# Reshaping a minibinder against ribosomal protein eS17

The target is eS17, a protein of the small ribosomal subunit, here from the TACK group of archaea. The site lies mainly on its first helix and the loop leading into it, together with a nearby helix-loop-helix stretch. The binder is a helical miniprotein of 72 residues.

Target sequence: MGKVRIGLVKRTARKLVEMYPDIFTEDFEHNKRIVSQLIETPSKKLRNQIAGYVTRLIRLYKRTGELQYLIEQQHAEEFRAALFQQQQEQPSGQAEQQSQQTQ

Starting binder sequence: EEEEEEDEEMTAIAEAMAAAIVANTDDEEEAEAIMKERAEERFGSKLSPDDFALVLFYGRLEIKQLFREKNQ

All structures here are computer models, and all effects on binding are predicted from them rather than measured. Each mutant is compared with the parent sequence, meaning the best design up to that point. Replacements always refer to the binder.

## Lys70→Ile + Gln72→Val

Predicted affinity decreases sharply. The original residues, at the binder's C-terminus, only graze target Phe84 and Glu77, and neither replacement holds a steady contact. Farther away, binder Glu3 loses its backbone hydrogen bond to target Arg5, while other polar contacts appear. These changes do not readily explain so large a drop.

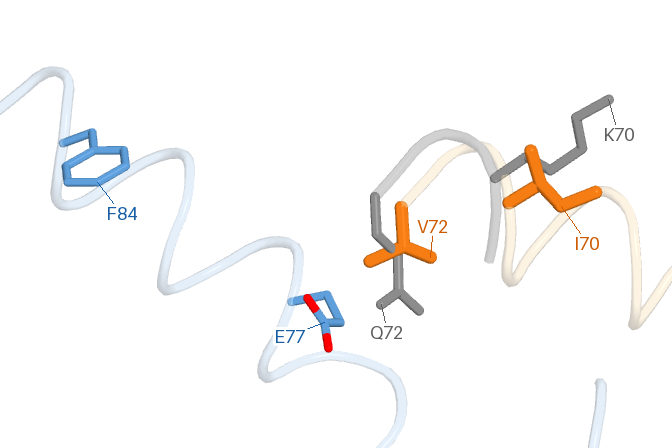
Lys70→Ile + Gln72→Val near target Glu77 and Phe84, with old side chains in gray, new ones in orange and target residues in blue. The close-ups each come from a single predicted structure, whose polar contacts are dashed; a bond that most other predictions lack is treated as absent in the text.

## Tyr58→Ala + Leu61→Pro

This mutant ranks far lower, and the model cannot place it reliably. In the parent, Tyr58 lies against target Arg11 and Lys15, and Leu61 against target Lys15, Leu16 and Met19. Alanine removes most of one side chain, and proline probably distorts the binder's third helix.

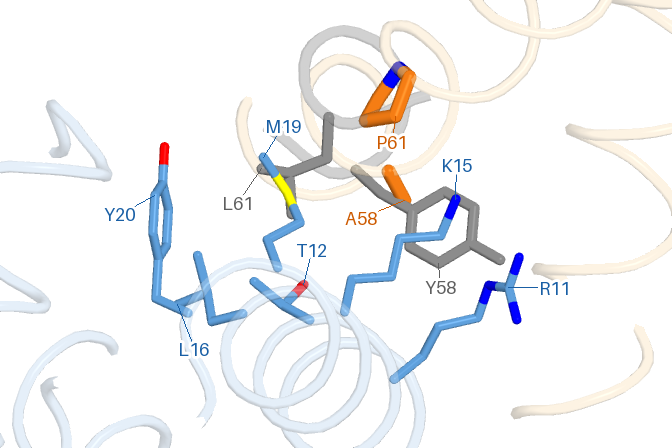
Tyr58→Ala + Leu61→Pro with target Arg11, Lys15, Leu16 and Met19.

## Thr11→Arg + Val55→Leu

Predicted binding is much weaker, with no trustworthy arrangement of the complex. Binder Thr11 originally touches target Arg11, so the replacement may bring two positive charges together. Binder Val55 rests on target Leu8, where a longer side chain may not fit.

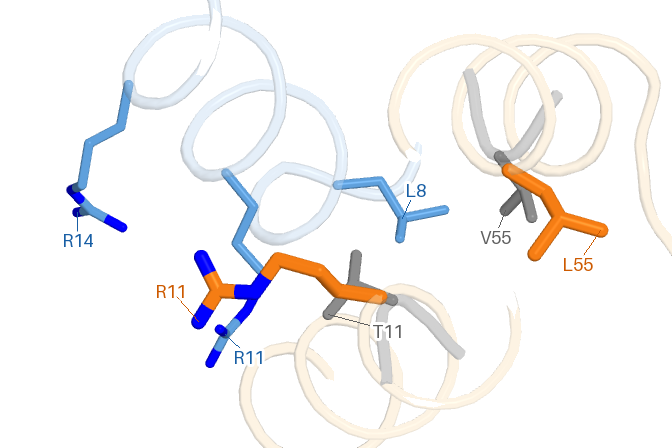
Thr11→Arg + Val55→Leu laid onto the parent's pose, near target Leu8, Arg11 and Arg14.

## Glu6→Tyr + Leu61→Glu

The pair is predicted to be severely damaging, and the binder's position becomes uncertain. Tyrosine cannot reproduce the salt bridge from binder Glu6 to target Arg5. Glutamate at 61 might suit target Lys15, but would also press a charge against the nonpolar Leu16 and Met19 beside it.

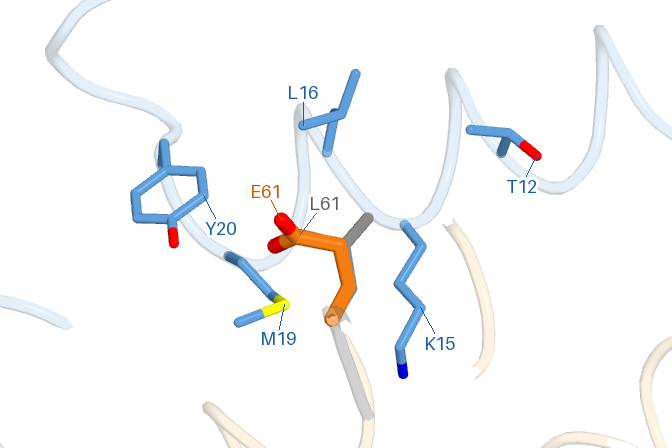
Leu61→Glu laid onto the parent's pose, near target Lys15, Leu16 and Met19.

## Leu61→Arg + Glu62→Leu

This mutant also ranks far lower and has no dependable docking geometry. In the parent, both positions touch target Lys15, with Glu62 forming a salt bridge. Removing that acid while adding a positive charge next door plausibly turns attraction into repulsion.

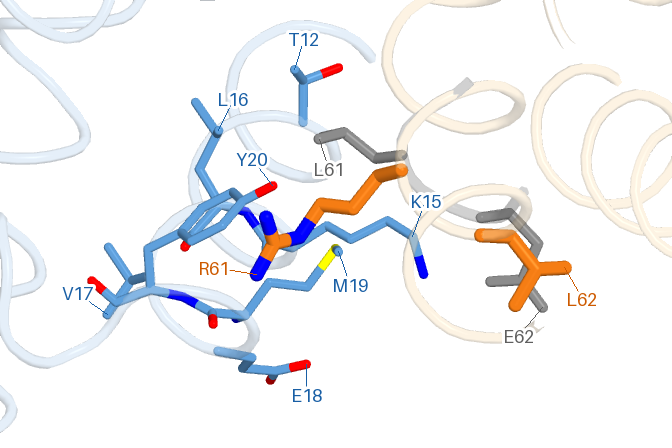
Leu61→Arg + Glu62→Leu laid onto the parent's pose, near target Lys15, Leu16 and Met19.

## Pro49→Ile + Leu54→His

These replacements are predicted to impair binding. Binder Leu54 sits among target Leu8, Val9, Thr12, Leu46 and Ile50. Histidine keeps those neighbors and adds a hydrogen bond to Thr12, but a polar ring may be a poor match for this largely hydrophobic pocket. Ile49 merely brushes target Pro42, where the proline had no lasting contact.

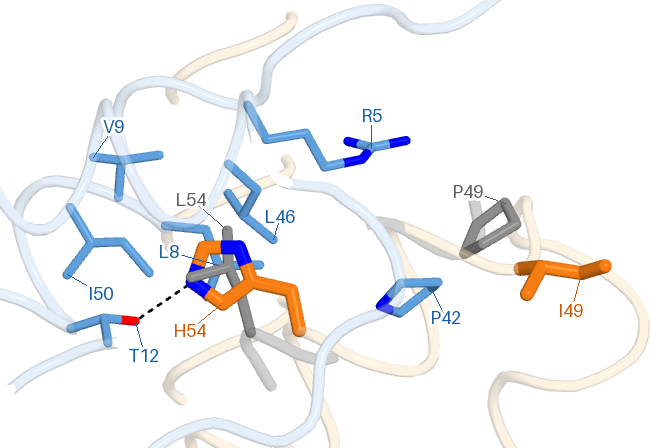
Pro49→Ile + Leu54→His with target Leu8, Val9, Thr12, Pro42, Leu46 and Ile50.

## Asp51→Asn + Gln65→Lys

Predicted affinity increases. Binder Asp51 hydrogen-bonds to the backbone of target Arg5, and asparagine reaches the backbones of both Lys3 and Arg5. Its amide can donate as well as accept hydrogen bonds, which suits an exposed loop. Binder Lys65 keeps the glutamine's contact with target Met19 but puts a like charge near Lys15. Asn51 looks the likelier source of the gain, though it is not tested alone. Both replacements enter the parent sequence.

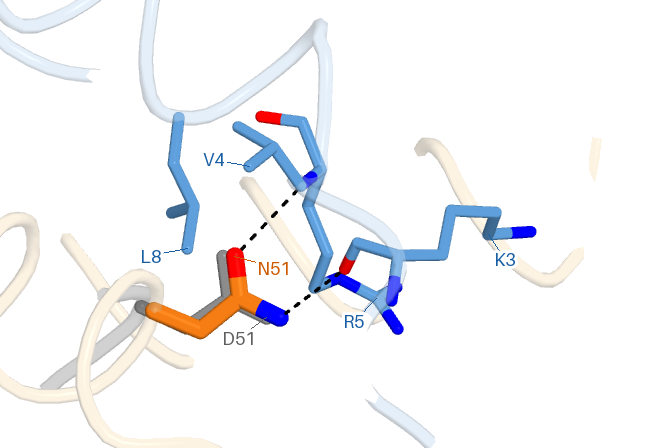
Asp51→Asn with target Lys3, Val4, Arg5 and Leu8.

## Asn51→Trp + Phe57→Trp

Predicted binding is weaker. Binder Trp51 spreads onto target Val9 and Leu46 and still bonds to the Lys3 backbone, but loses the hydrogen bond to Arg5. Binder Trp57 keeps the phenylalanine's contacts with target Thr12, Leu16 and Ile39 and adds a backbone hydrogen bond to Leu38. The extra bulk may disturb neighbors, since binder Met10 no longer touches target Leu8.

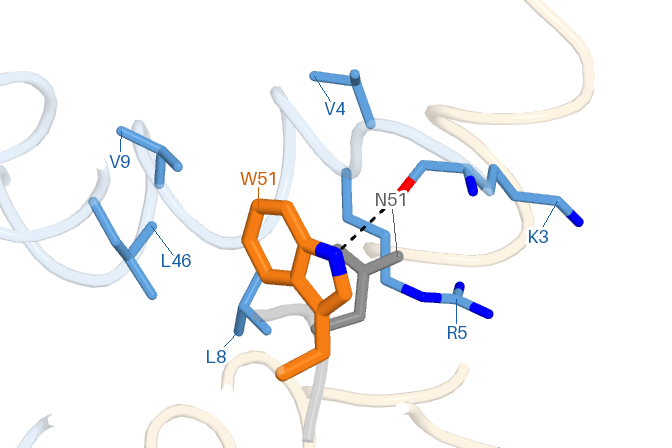
Asn51→Trp with target Lys3, Val4, Arg5, Val9 and Leu46.

## Arg38→Glu + Ser45→Asp

These replacements are predicted to be tolerated, with essentially no change in rank. Both lie in the binder's second helix and make no steady contact with the target before or after, which probably explains why the added negative charge matters little. The parent sequence stays as it is.

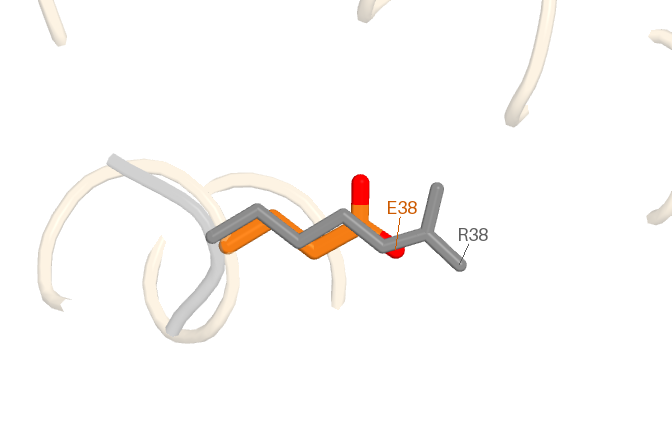
Arg38→Glu, with no target residue close enough to be drawn.

## Asp7→Gln + Ser48→Met

Predicted affinity falls steeply, and no convincing complex emerges. Binder Asp7 forms a salt bridge with target Arg5 and fits against Gly7 and Leu8, while glutamine is longer and uncharged. Binder Ser48 only skims the target's N-terminus, but a methionine there could crowd it.

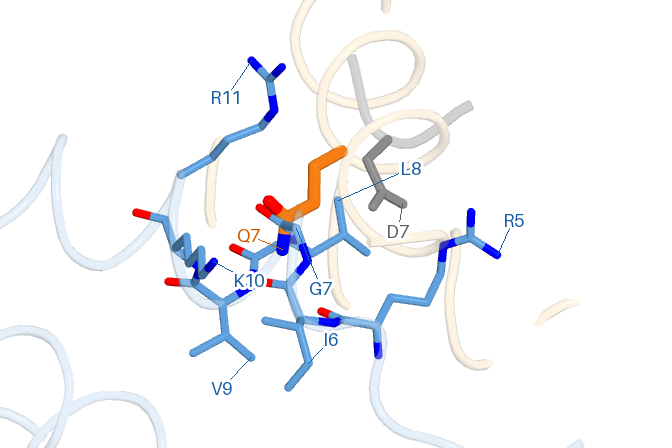
Asp7→Gln laid onto the parent's pose, near target Arg5, Gly7 and Leu8.

## Asp7→Trp + Tyr58→Ala

The combination is predicted to impair binding greatly. Binder Trp7 touches target Arg5 and Leu8 but cannot form the salt bridge, and binder Glu6 loses its own bridge to Arg5. Ala58 scarcely reaches target Lys15, whereas tyrosine covered Arg11, Thr12 and Lys15. Either loss could account for the result.

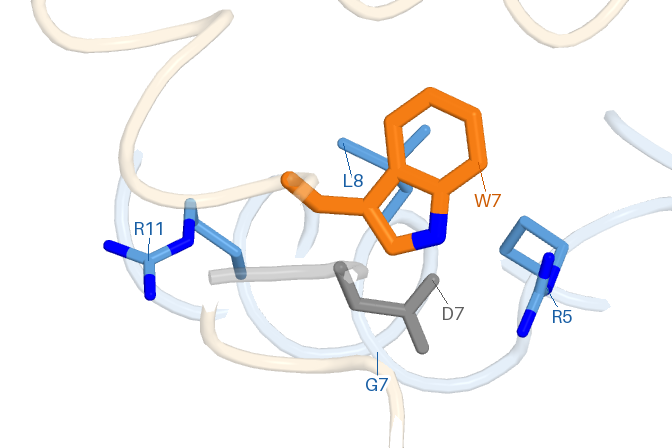
Asp7→Trp with target Arg5, Gly7, Leu8 and Arg11.

## Met10→Tyr + Leu54→Tyr

This mutant ranks well below the parent sequence. Binder Met10 packs against target Arg5 and Leu8, which tyrosine hardly touches. Tyr54 gains contact with target Val4 and a hydrogen bond to Gln49, but leaves Ile50. The rigid rings may fit these surfaces less well than the aliphatic chains they replace.

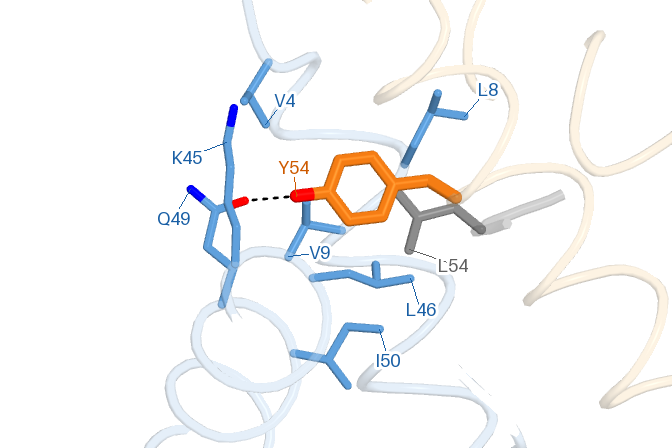
Leu54→Tyr with target Val4, Leu8, Val9, Leu46, Gln49 and Ile50.

## Glu8→Asp + Leu61→Gln

Predicted binding is far weaker, and the model finds no reliable binding mode. Binder Glu8 lies along target Arg11, and the shorter aspartate may not reach as well. Glutamine at 61 would place a polar amide against target Leu16 and Met19, suggesting that even an uncharged polar group suits this patch poorly.

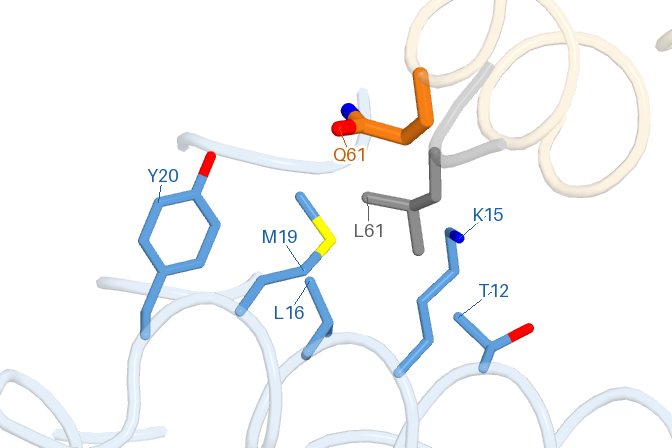
Leu61→Gln with target Lys15, Leu16 and Met19.

## Leu54→Phe + Leu61→Met

Although both replacements are hydrophobic, they are predicted to be very damaging. Binder Phe54 retains the leucine's pocket contacts and adds target Val4. Met61 keeps target Lys15 and Leu16 but loses Met19. Such modest changes do not fully explain the drop, though leucine's branched shape may matter at one or both positions.

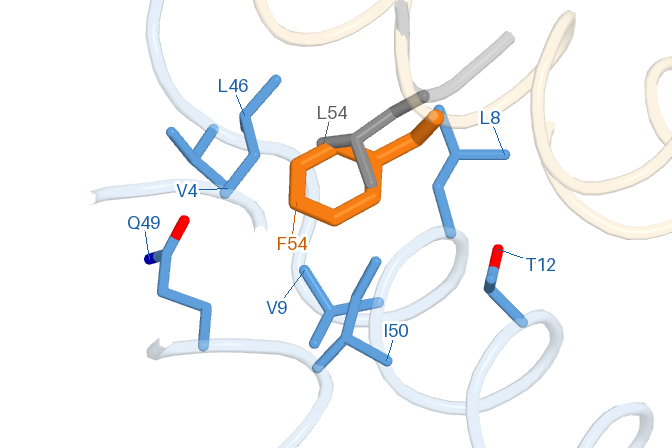
Leu54→Phe with target Val4, Leu8, Val9, Leu46 and Ile50.

## Glu6→Trp + Met10→Glu

This mutant ranks lower. The salt bridge to target Arg5 effectively moves from binder position 6 to position 10, while Trp6 rests against the arginine. The methionine's contact with target Leu8 is lost, as is the backbone hydrogen bond from binder Glu3 to Arg5. New polar contacts from binder Asp7 and Glu8 apparently do not compensate.

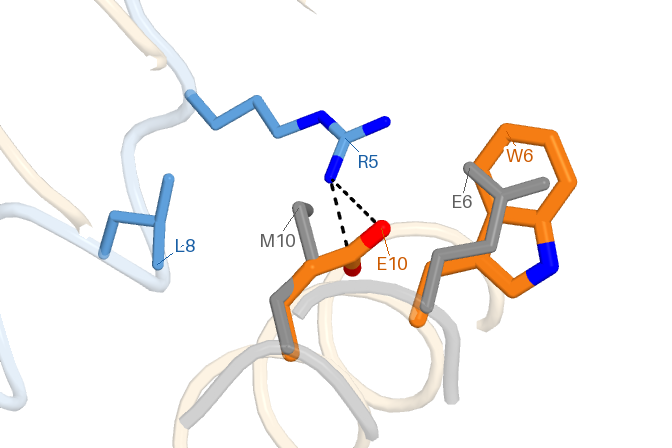
Glu6→Trp + Met10→Glu with target Arg5 and Leu8.

## Ser48→Ala + Asp50→Arg

Predicted affinity decreases drastically, and the binding geometry is left unresolved. Binder Ser48 has only a glancing contact, whereas Asp50 fits against target Val4 and Leu46. Arginine there would be much larger and would carry a positive charge toward the target's Lys3 and Arg5, making it the more plausible cause.

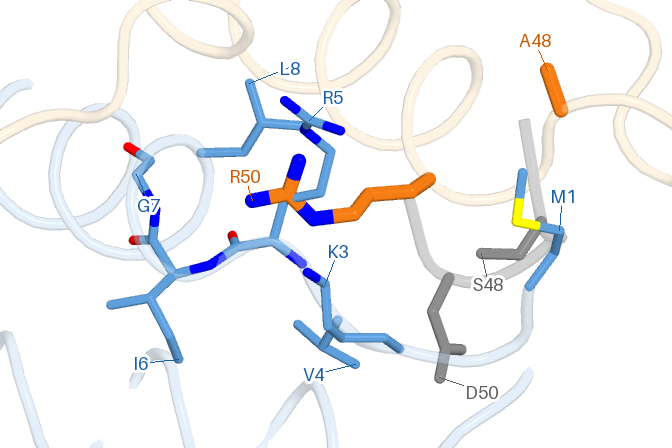
Ser48→Ala + Asp50→Arg laid onto the parent's pose, near target Lys3, Val4 and Arg5.

## Leu54→Tyr + Phe57→Leu

The pair is predicted to impair binding. Binder Tyr54 stays in the pocket and hydrogen-bonds to target Gln49 and the Leu46 backbone. However, Leu57 keeps only target Ile39, giving up Thr12 and Leu16, and binder Asp50 loses target Val4. The larger residue at 54 may hold its neighbors away from the surface.

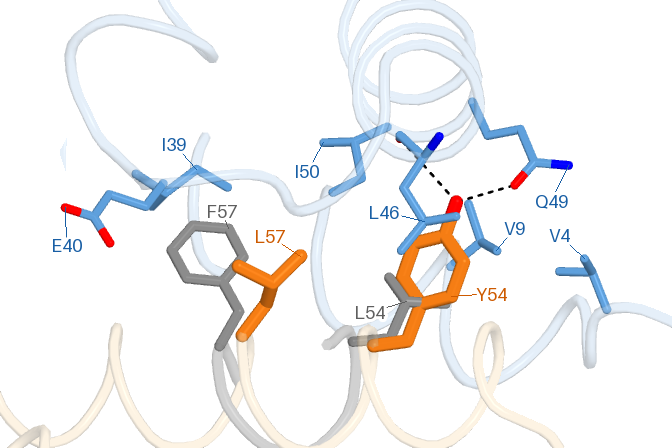
Leu54→Tyr + Phe57→Leu with target Val9, Ile39, Leu46, Gln49 and Ile50.

## Met10→Ile + Asn51→Val

Predicted binding is much weaker, and the binder shifts on the target. Neither new side chain makes a lasting contact. Met10's packing against target Arg5 and Leu8 disappears, along with Asn51's hydrogen bonds to the Lys3 and Arg5 backbone. Valine's side chain cannot form such bonds, and isoleucine may lack methionine's reach.

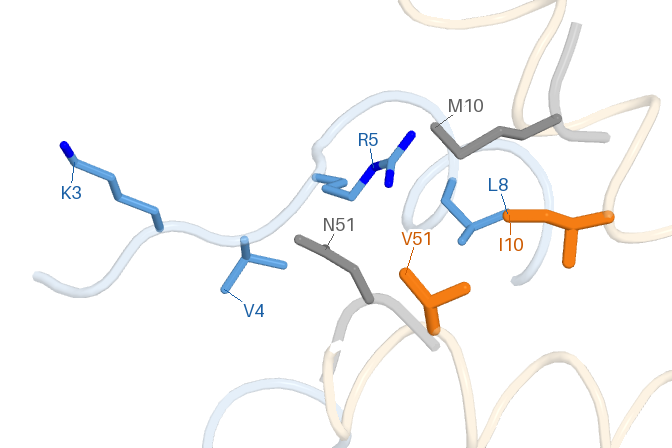
Met10→Ile + Asn51→Val with target Lys3, Val4, Arg5 and Leu8.

## Glu6→Gln + Phe57→Leu

These replacements are predicted to improve binding. Binder Gln6 trades the salt bridge with target Arg5 for a hydrogen bond. Leu57 gives up target Leu16 but touches Thr12, Leu38 and Ile39. Nearby, binder Ala53 reaches target Ile39, binder Leu54 regains target Thr12, and binder Lys36 forms a salt bridge with target Glu40.

The smaller residue at 57 may let the helix settle closer, provided position 54 remains leucine: the same replacement ranked lower alongside Tyr54. Gln6 may also contribute. Both replacements are kept.

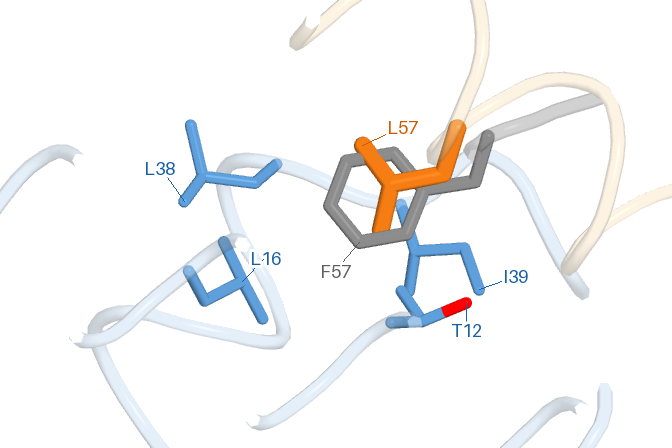
Phe57→Leu with target Thr12, Leu16, Leu38 and Ile39.

## The resulting design

This last mutant is the best overall. It carries Glu6→Gln + Asp51→Asn + Phe57→Leu + Gln65→Lys, ranks higher than the starting design and has a confidently modelled interface.

Final binder sequence: EEEEEQDEEMTAIAEAMAAAIVANTDDEEEAEAIMKERAEERFGSKLSPDNFALVLLYGRLEIKKLFREKNQ

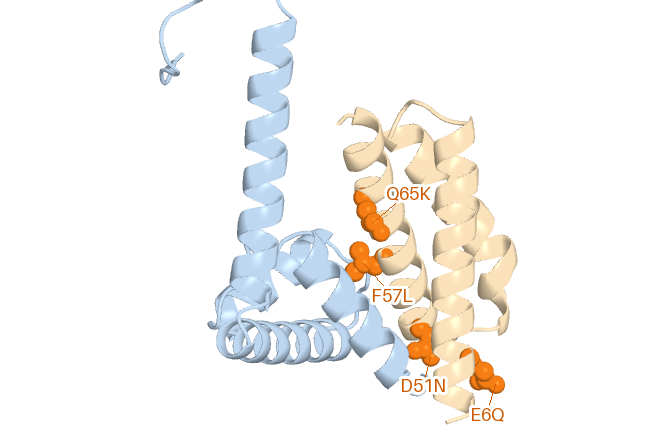
The final complex, with the target in pale blue, the binder in pale orange and the side chains that differ from the start as orange spheres.

## What this target wants from a binder

Every mutant changes two positions, so preferences at single positions remain inferences. The predictions favor a row of leucines on the binder's third helix: Leu54 in the pocket formed by target Leu8, Val9, Leu46 and Ile50, Leu57 against target Leu38 and Ile39, and Leu61 against target Lys15 and Leu16. Every mutant that alters 54 or 61 ranks lower, even when it adds hydrogen bonds. Binder Tyr58, covering target Arg11 and Lys15, also appears worth keeping.

Around target Arg5, the predictions favor a short acid at binder position 7, a flexible methionine at 10 that also reaches target Leu8, and asparagine at 51 to hydrogen-bond with the loop backbone. Position 6 can be a neutral glutamine. Binder Glu62 supplies a salt bridge to target Lys15.

The changes to avoid, on these predictions, are rings at binder position 54, polar groups or proline at 61, and large aromatics at 6, 7, 10 or 51. Arginine at 11, 50 or 61, close to the target's positive charges, is likewise disfavored, although Lys65 at the rim is accommodated.